The target is a beta-lactamase family protein from Tepidibacillus, possibly a single domain of it: MELQGIVYTPDMVLGEKRKGLKICYVTDTRPINELIEFVSDSELLIAEGMYPTDDYLQKAEQNKHMLISEAAWLARKGNVKELWLTHFSPSLANPEEYIEQASAIFINTQMGEERKTISLRFPD

The starting binder is a nanobody, numbered sequentially along its chain: QVQLQESGGGLVQAGGSLRLSCAASGQTFSIIAMGWFRQAPGKEREFVALIIPAIGFTYYADSVQGRFTISRDNAETTVYLQMNSLKPEDTAVYYCAAHTGKRIDLRGEGFYWGQGTQVTVSS

Predicted starting complex, target first:
Amino acid sequence: MELQGIVYTPDMVLGEKRKGLKICYVTDTRPINELIEFVSDSELLIAEGMYPTDDYLQKAEQNKHMLISEAAWLARKGNVKELWLTHFSPSLANPEEYIEQASAIFINTQMGEERKTISLRFPD
Amino acid sequence: QVQLQESGGGLVQAGGSLRLSCAASGQTFSIIAMGWFRQAPGKEREFVALIIPAIGFTYYADSVQGRFTISRDNAETTVYLQMNSLKPEDTAVYYCAAHTGKRIDLRGEGFYWGQGTQVTVSS
């Protein structure tokens, strides 16, 4: 895992406020402060929520993943318009149970599911 | 390091359908997202559809929502755009696009581009 695409300042000064058509995809990382500017003002933040609660903080640190609360914190600090949580631990049986906790931190939080997104099915 | 080849463009009557394909080659393992943009004569290139295959995320411009479907093959190196209920205003050069960074600007900054394929929808 590595911090991909994080570029300090120069790429961030392109005057993006008028359109705001950015999608940020953040997985396989701890919620470091540099990510706040990276995701800033995105229309959509797609972020991992590998682990559900603070009880898993040591695991998240060891494996370079985020808690669901940390993804919501990042979305709030980055002033994004919407958070889509994905990339949950395989051992987490019902990740939707934690959406309300994430929404308490950042109101516009949605559950992301592999191959079950809102994309239209191919006709025929 | 990524090359894109579109195919499937052509002439179609309004209300008809067309399917575009885009094959990626080169450093394809680095691709995070693929998508389609289009450019009508005298207009700026505009976003049409995006897919992030690893998480099944798809996203569409409002003008094509419900009519167009983006999909991919199992190897995630070929992306398709199924275009149904085509209208004359869908006439444009359609560009396949790929993005390797995790910050994706739907205005098109930072994408690799194909050469484009013409889609013409007649009345």

The site centers on the target strand running from K22 to Y25. The nanobody's CDR3 pairs with it through backbone hydrogen bonds and reaches F38 on a nearby helix, while CDR2 rests on the target's I46, W84 and T86. Every structure and binding outcome here is a computer prediction, not a measurement.

Each candidate carries mutations in the nanobody and is compared with the template, the best design so far.

## Candidate 1

F57Y adds a hydroxyl to a CDR2 ring lying on the target's I23, L44, I46 and W84. In CDR3, R103H replaces a contact with target M12, C24 and F38, and D105S changes a residue that grazes L21.

Predicted binding is much weaker, with no reliable pose to explain why. The starting design remains the template.

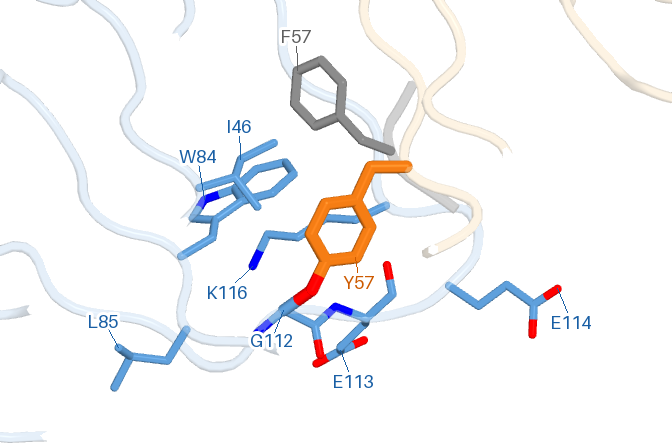
F57Y near target I46, W84 and K116, with the old side chain gray, the new one orange and target residues blue. These views use one predicted model apiece and draw its polar contacts as dashes; a bond that most other predictions lack is treated as absent in the text.

## Candidate 2

I55V shortens a side chain touching target Y25, I46 and T86. Y59L replaces a ring that only brushes I23, and R107S removes a positive charge near the target's R18.

This candidate is predicted to bind much more tightly and becomes the template. The pose shifts: L59 settles against target I23, I118 and L120, V55 trades I46 for H87, and the binder's F57 leaves I23 and L44 for G112, E113 and K116. S107 makes no lasting contact. Better hydrophobic fit and less charge repulsion are both plausible reasons, though the mutations cannot be credited separately.

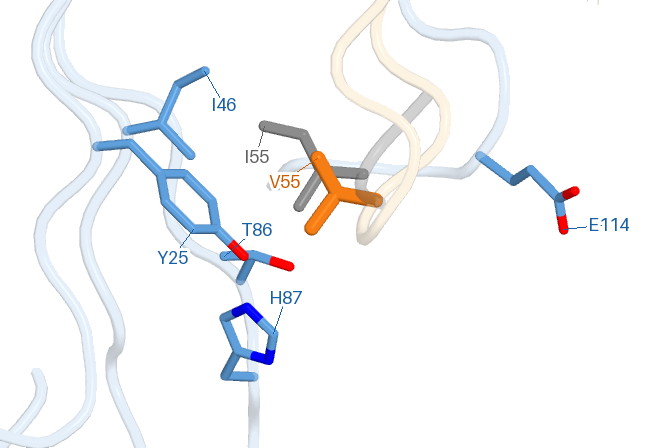
I55V beside target Y25, I46, T86 and H87.

## Candidate 3

I32L, in CDR1, alters a contact with target Y25. V55K puts a long, charged side chain where valine touches Y25, T86 and H87. K102R replaces a lysine that rests on Y25 and F38 and hydrogen bonds to the Y25 and T27 backbones.

Binding is predicted to tighten, so all three carry forward into the new template. L32 loses steady contact, and R102 keeps the Y25 backbone bond and the F38 packing. K55 takes over a backbone bond to target R115 from the binder's G56. The binder's D105 also forms a salt bridge with target R18, which may offset the lost packing.

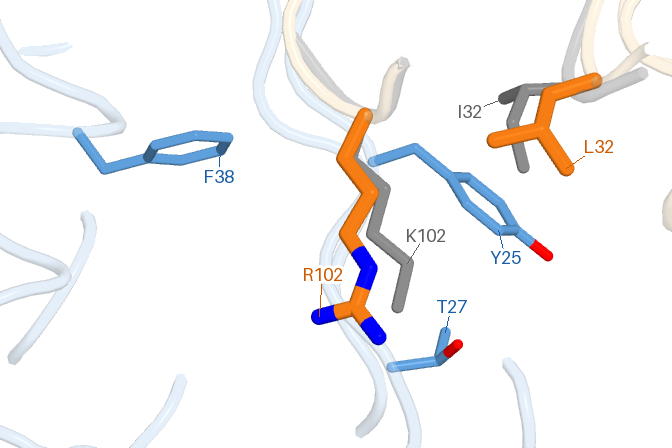
K102R and I32L around target Y25, T27 and F38.

## Candidate 4

T58V removes a hydroxyl that bonds to target T117. L106V shortens a side chain nestled against L21, I23 and F122, and S107I enlarges one that skims G20.

The model predicts much weaker binding, and the template stays. V58 merely packs on T117, V106 swaps I23 for L120, and I107 lies against R18 and G20. The binder's D105 loses its salt bridge, and its R103 loses a bond to the target's F38 backbone. The added packing apparently cannot replace those polar links.

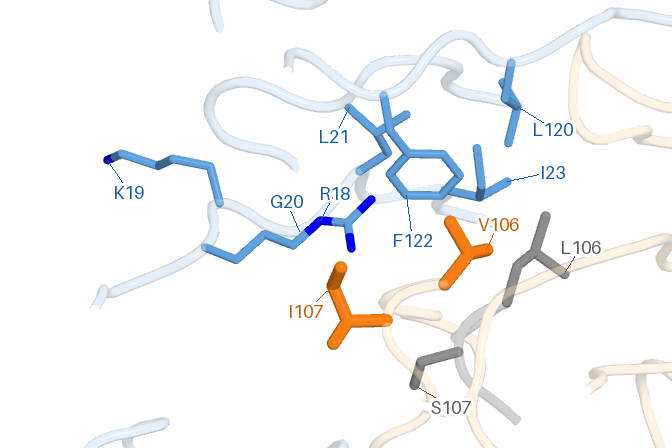
L106V and S107I among target R18, G20, L21, I23 and F122.

## Candidate 5

K55Y changes the residue whose backbone pairs with target R115, and I104V the one pairing with I23. R103F replaces an arginine that lies along target K22, C24 and F38 and bonds to F38's backbone.

The trio is predicted to bind much more weakly and is dropped. Both backbone pairings survive, Y55 reaches T86 and H87, and F103 packs on V26, L35 and F38. Phenylalanine cannot make the arginine's side-chain hydrogen bond, however, and the D105 salt bridge goes too. Either loss could contribute.

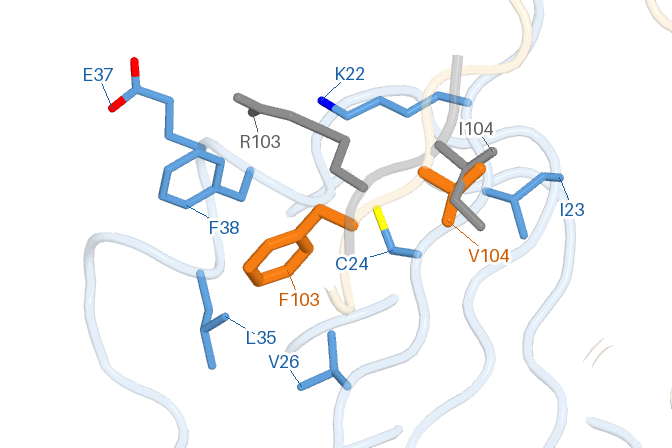
R103F and I104V near target I23, V26, L35 and F38.

## Candidate 6

These mutations sit in CDR2. K55Q alters the backbone partner of target R115, F57S removes the ring on I46, W84, G112 and K116, and T58L removes the hydroxyl bonded to T117.

Predicted binding weakens, leaving the template in place. Q55 loses the backbone bond, S57 touches only W84, and L58 rests on R115 and T117. Serine probably leaves the hydrophobic patch underfilled, though CDR3 also loses its hydrogen bond to target F38 and the D105 salt bridge.

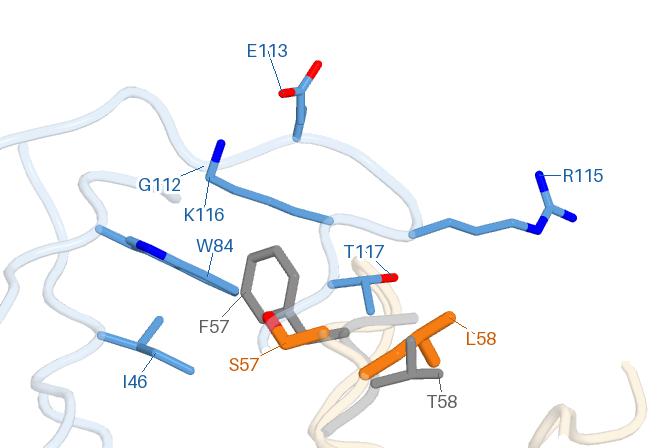
T58L and F57S near target I46, W84, R115 and T117.

## Candidate 7

K55I restores the starting residue opposite target R115, and S107R restores the one beside G20. R102F places a ring where arginine packs on target F38 and pairs with Y25.

This combination is predicted to bind much more weakly and is set aside. The model cannot place it with confidence. Only F102 is a new residue, but the reversions may also undo earlier gains.

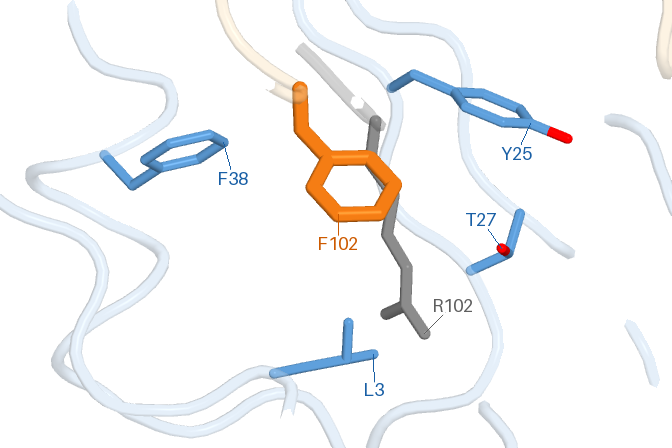
R102F beside target Y25, T27 and F38.

## Candidate 8

R103T shortens the side chain spanning target K22, C24 and F38. S107R adds a charge near G20, and E109D shortens an acid that forms a salt bridge with target R18.

The prediction is weaker binding, so the template holds. T103 keeps the packing without the hydrogen bond, and R107 bonds to the K19 backbone. Neither D109 nor the binder's D105 now pairs with R18, a likely cost of shortening one acid and adding a positive charge nearby.

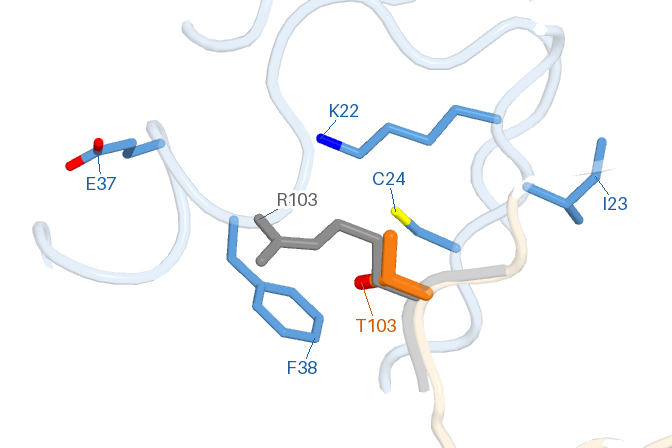
R103T beside target K22, C24 and F38.

## Candidate 9

F57L swaps the ring on target I46 and W84 for a branched chain. I104R adds a charge to the residue paired with I23, and S107D puts an acid near G20.

No dependable pose emerges, and the candidate, predicted to bind much more weakly, is discarded. A charge at 104 might disturb CDR3, but there are no contacts to check that against.

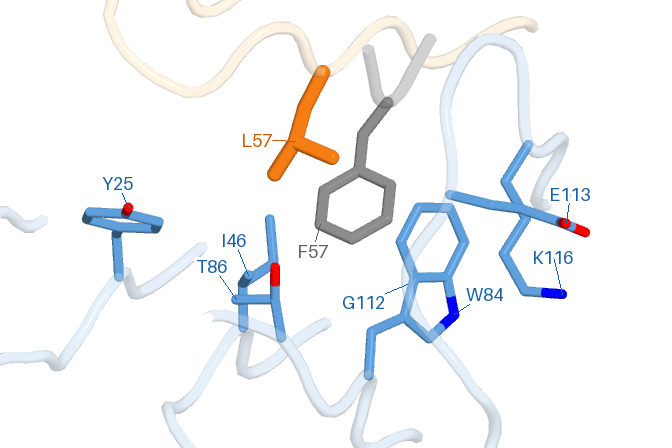
F57L near target I46, W84 and K116.

## Candidate 10

K55W and R102Y put aromatic rings on the backbone partners of target R115 and Y25. R103L replaces the arginine bonded to target F38.

Binding is predicted to be much weaker, and none is kept. W55 reaches Y25, T86 and H87, Y102 packs on Y25 and F38, and L103 keeps the packing but not the hydrogen bond. The binder's I52 comes off Y25 and the D105 salt bridge disappears, suggesting that the new contacts come at the expense of existing ones.

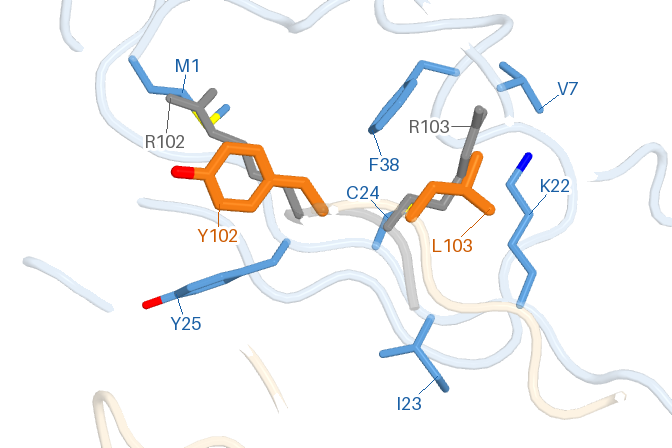
R103L and R102Y near target K22, C24, Y25 and F38.

## Candidate 11

F57W enlarges the ring on target I46 and W84. L59Y returns tyrosine to the spot against I23, I118 and L120, and S107D adds an acid near G20.

The candidate is predicted to bind much more weakly, and the template stands. Larger rings may crowd CDR2, but without a trustworthy pose this is a guess.

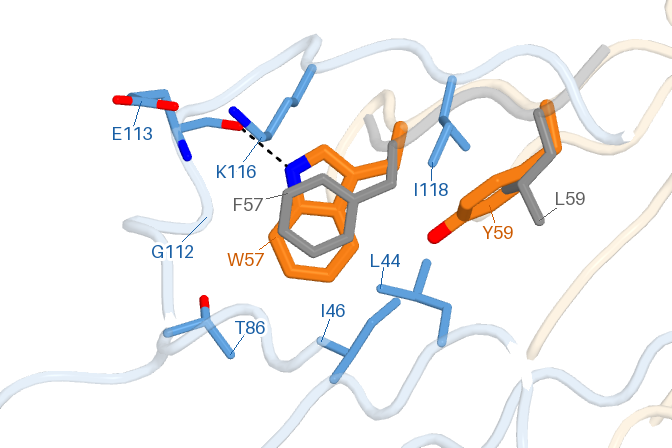
F57W and L59Y near target L44, I46, K116 and I118.

## Candidate 12

F57L trims the contact with target I46 and W84. R103G and E109G remove the side chains reaching target F38 and R18, respectively.

Predicted binding falls sharply, so these are left behind. The pose shifts, L57 retains only W84 and K116, and G103 hardly meets the target. Both salt bridges to R18 vanish, along with the binder's K55 backbone bond. Lost contacts and a floppier CDR3 could each be responsible.

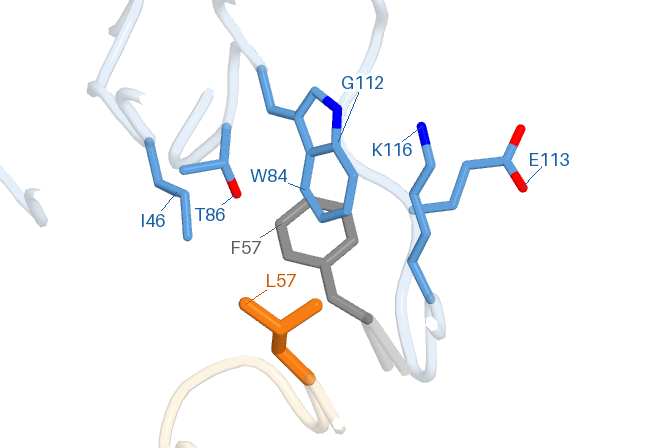
F57L beside target I46, W84, G112 and K116.

## Candidate 13

R103E reverses a positive charge sitting close to the target's K22. L106F enlarges the side chain on L21, I23 and F122, and S107N changes the residue next to G20.

The result is predicted to bind much more weakly and does not replace the template. E103 does form a salt bridge with K22, and F106 adds L120, while N107 has no stable partner. But the hydrogen bond to target F38 and the D105 salt bridge are gone, and they may matter more than relieving the repulsion.

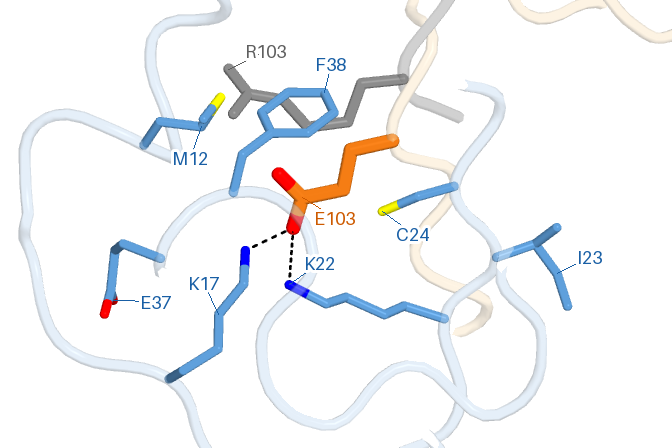
R103E beside target K22, C24 and F38.

## Candidate 14

I104Y puts a ring on the backbone partner of target I23. L106K brings a charge to the hydrophobic contact with L21, I23 and F122, and S107V alters the residue skimming G20.

With much weaker predicted binding and no convincing pose, this candidate is dropped. Burying a lysine would be costly, though the cause cannot be pinned down.

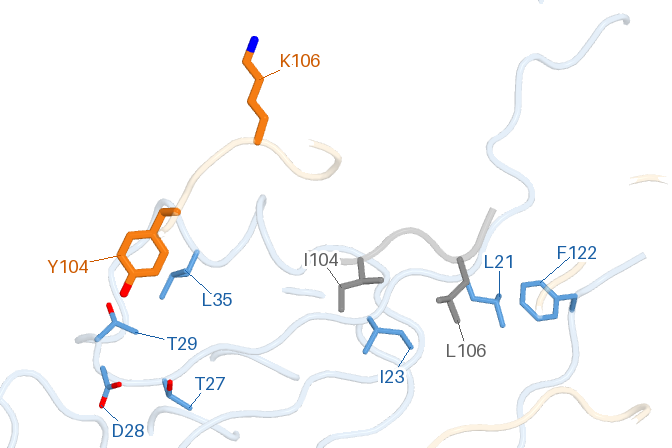
I104Y and L106K, laid onto the template's pose, near target L21, I23 and F122.

## Candidate 15

I52V shortens a CDR2 contact with target Y25. K55H changes the backbone partner of R115, and R103Q neutralizes the arginine bonded to F38.

The model expects weaker binding, and the template is unchanged. Q103 preserves both packing and hydrogen bond, and H55 adds bonds to target T86 and E114. V52 loses Y25, although the binder's R102 now packs there. These contacts do not clearly explain the decline.

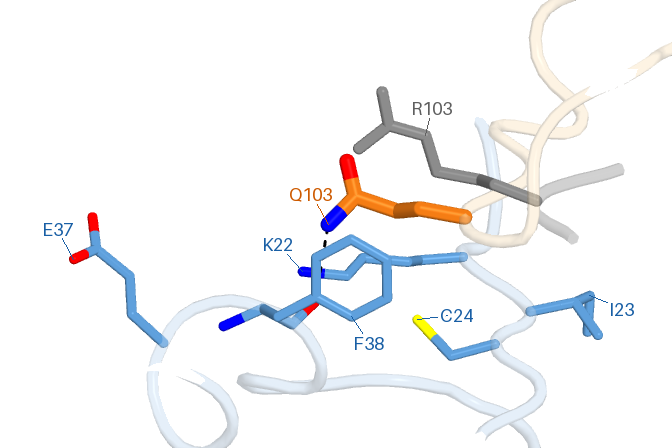
R103Q beside target K22, C24 and F38.

## Candidate 16

K55Y and R103F place rings at the residues bonded to target R115 and F38. T58D replaces the hydroxyl bonded to T117 with an acid.

This set is predicted to bind much more weakly and is not adopted. D58 gains a salt bridge with target R115, and Y55 reaches T86 and H87. F103 still touches C24 and F38, but the hydrogen bonds to F38 and T117 are lost with the D105 salt bridge, apparently a poor exchange.

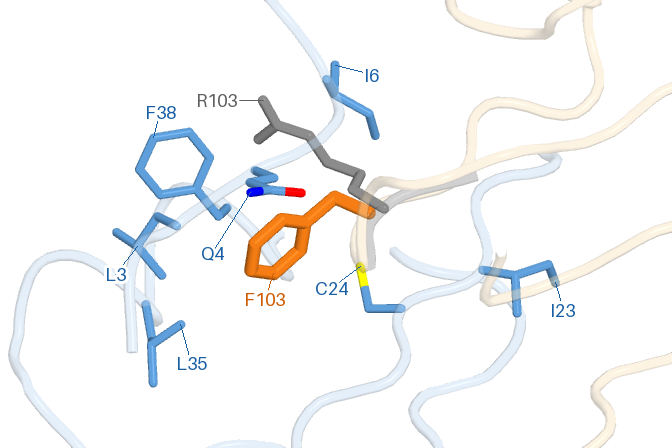
R103F near target C24, L35 and F38.

## Candidate 17

K55R and R103K keep the positive charges at the residues bonded to target R115 and F38. F57I removes the ring lying on I46, W84, G112 and K116.

Predicted binding is much weaker, and the template is retained. K103 keeps the F38 bond, while R55 turns to H87 and hands the R115 pairing back to the binder's G56. I57 covers only I46 and W84, and the D105 salt bridge breaks. The smaller footprint at 57 is a plausible contributor.

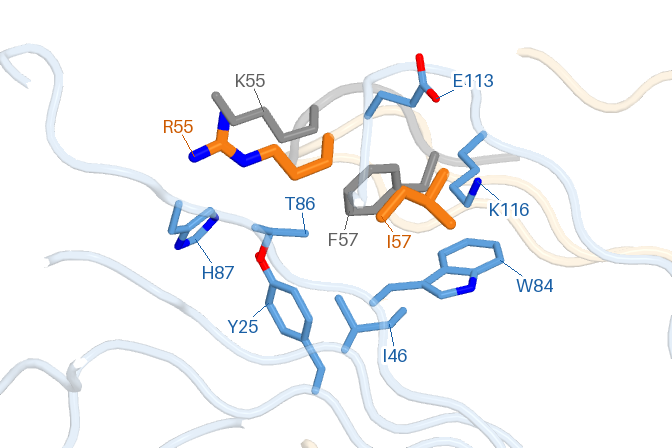
F57I and K55R near target I46, W84, H87 and K116.

## What the predictions favor

The best design is candidate 3, predicted to bind much more tightly than the start. It carries I32L, I55K, Y59L, K102R and R107S: QVQLQESGGGLVQAGGSLRLSCAASGQTFSILAMGWFRQAPGKEREFVALIIPAKGFTLYADSVQGRFTISRDNAETTVYLQMNSLKPEDTAVYYCAAHTGRRIDLSGEGFYWGQGTQVTVSS

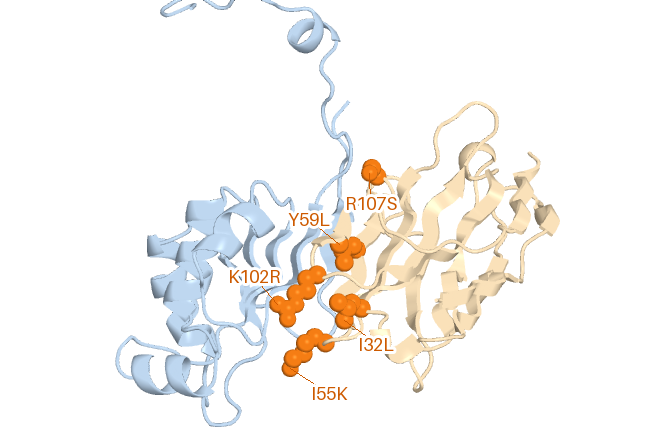
The final complex, with the target pale blue, the binder pale orange and side chains that differ from the start as orange spheres.

The predictions favor a binder that pairs its backbone with two stretches of the target. Binder residues 102, 104 and 106 bond to target Y25, I23 and L21, while 55, 58, 60 and 62 follow the stretch from R115 to L120.

Side-chain preferences are less certain, because mutations always came in groups. The favored hydrophobic set is phenylalanine at 57 over target I46 and W84, leucine at 59 against I23, I118 and L120, and leucine at 106 against L21, I23 and F122, with isoleucine kept at 52 and 104. The favored polar set is threonine at 58 for target T117, arginines at 102 and 103 beside F38, and the acids D105 and E109 for R18. Lysine at 55 and a small, neutral serine at 107 complete the design.

Avoid resizing the ring at 57, returning a positive charge to 107, or trading the polar links for extra bulk. Every candidate that replaces R103 is predicted to bind more weakly, despite that arginine's closeness to target K22, and so is every one that loses the salt bridge between binder D105 and target R18.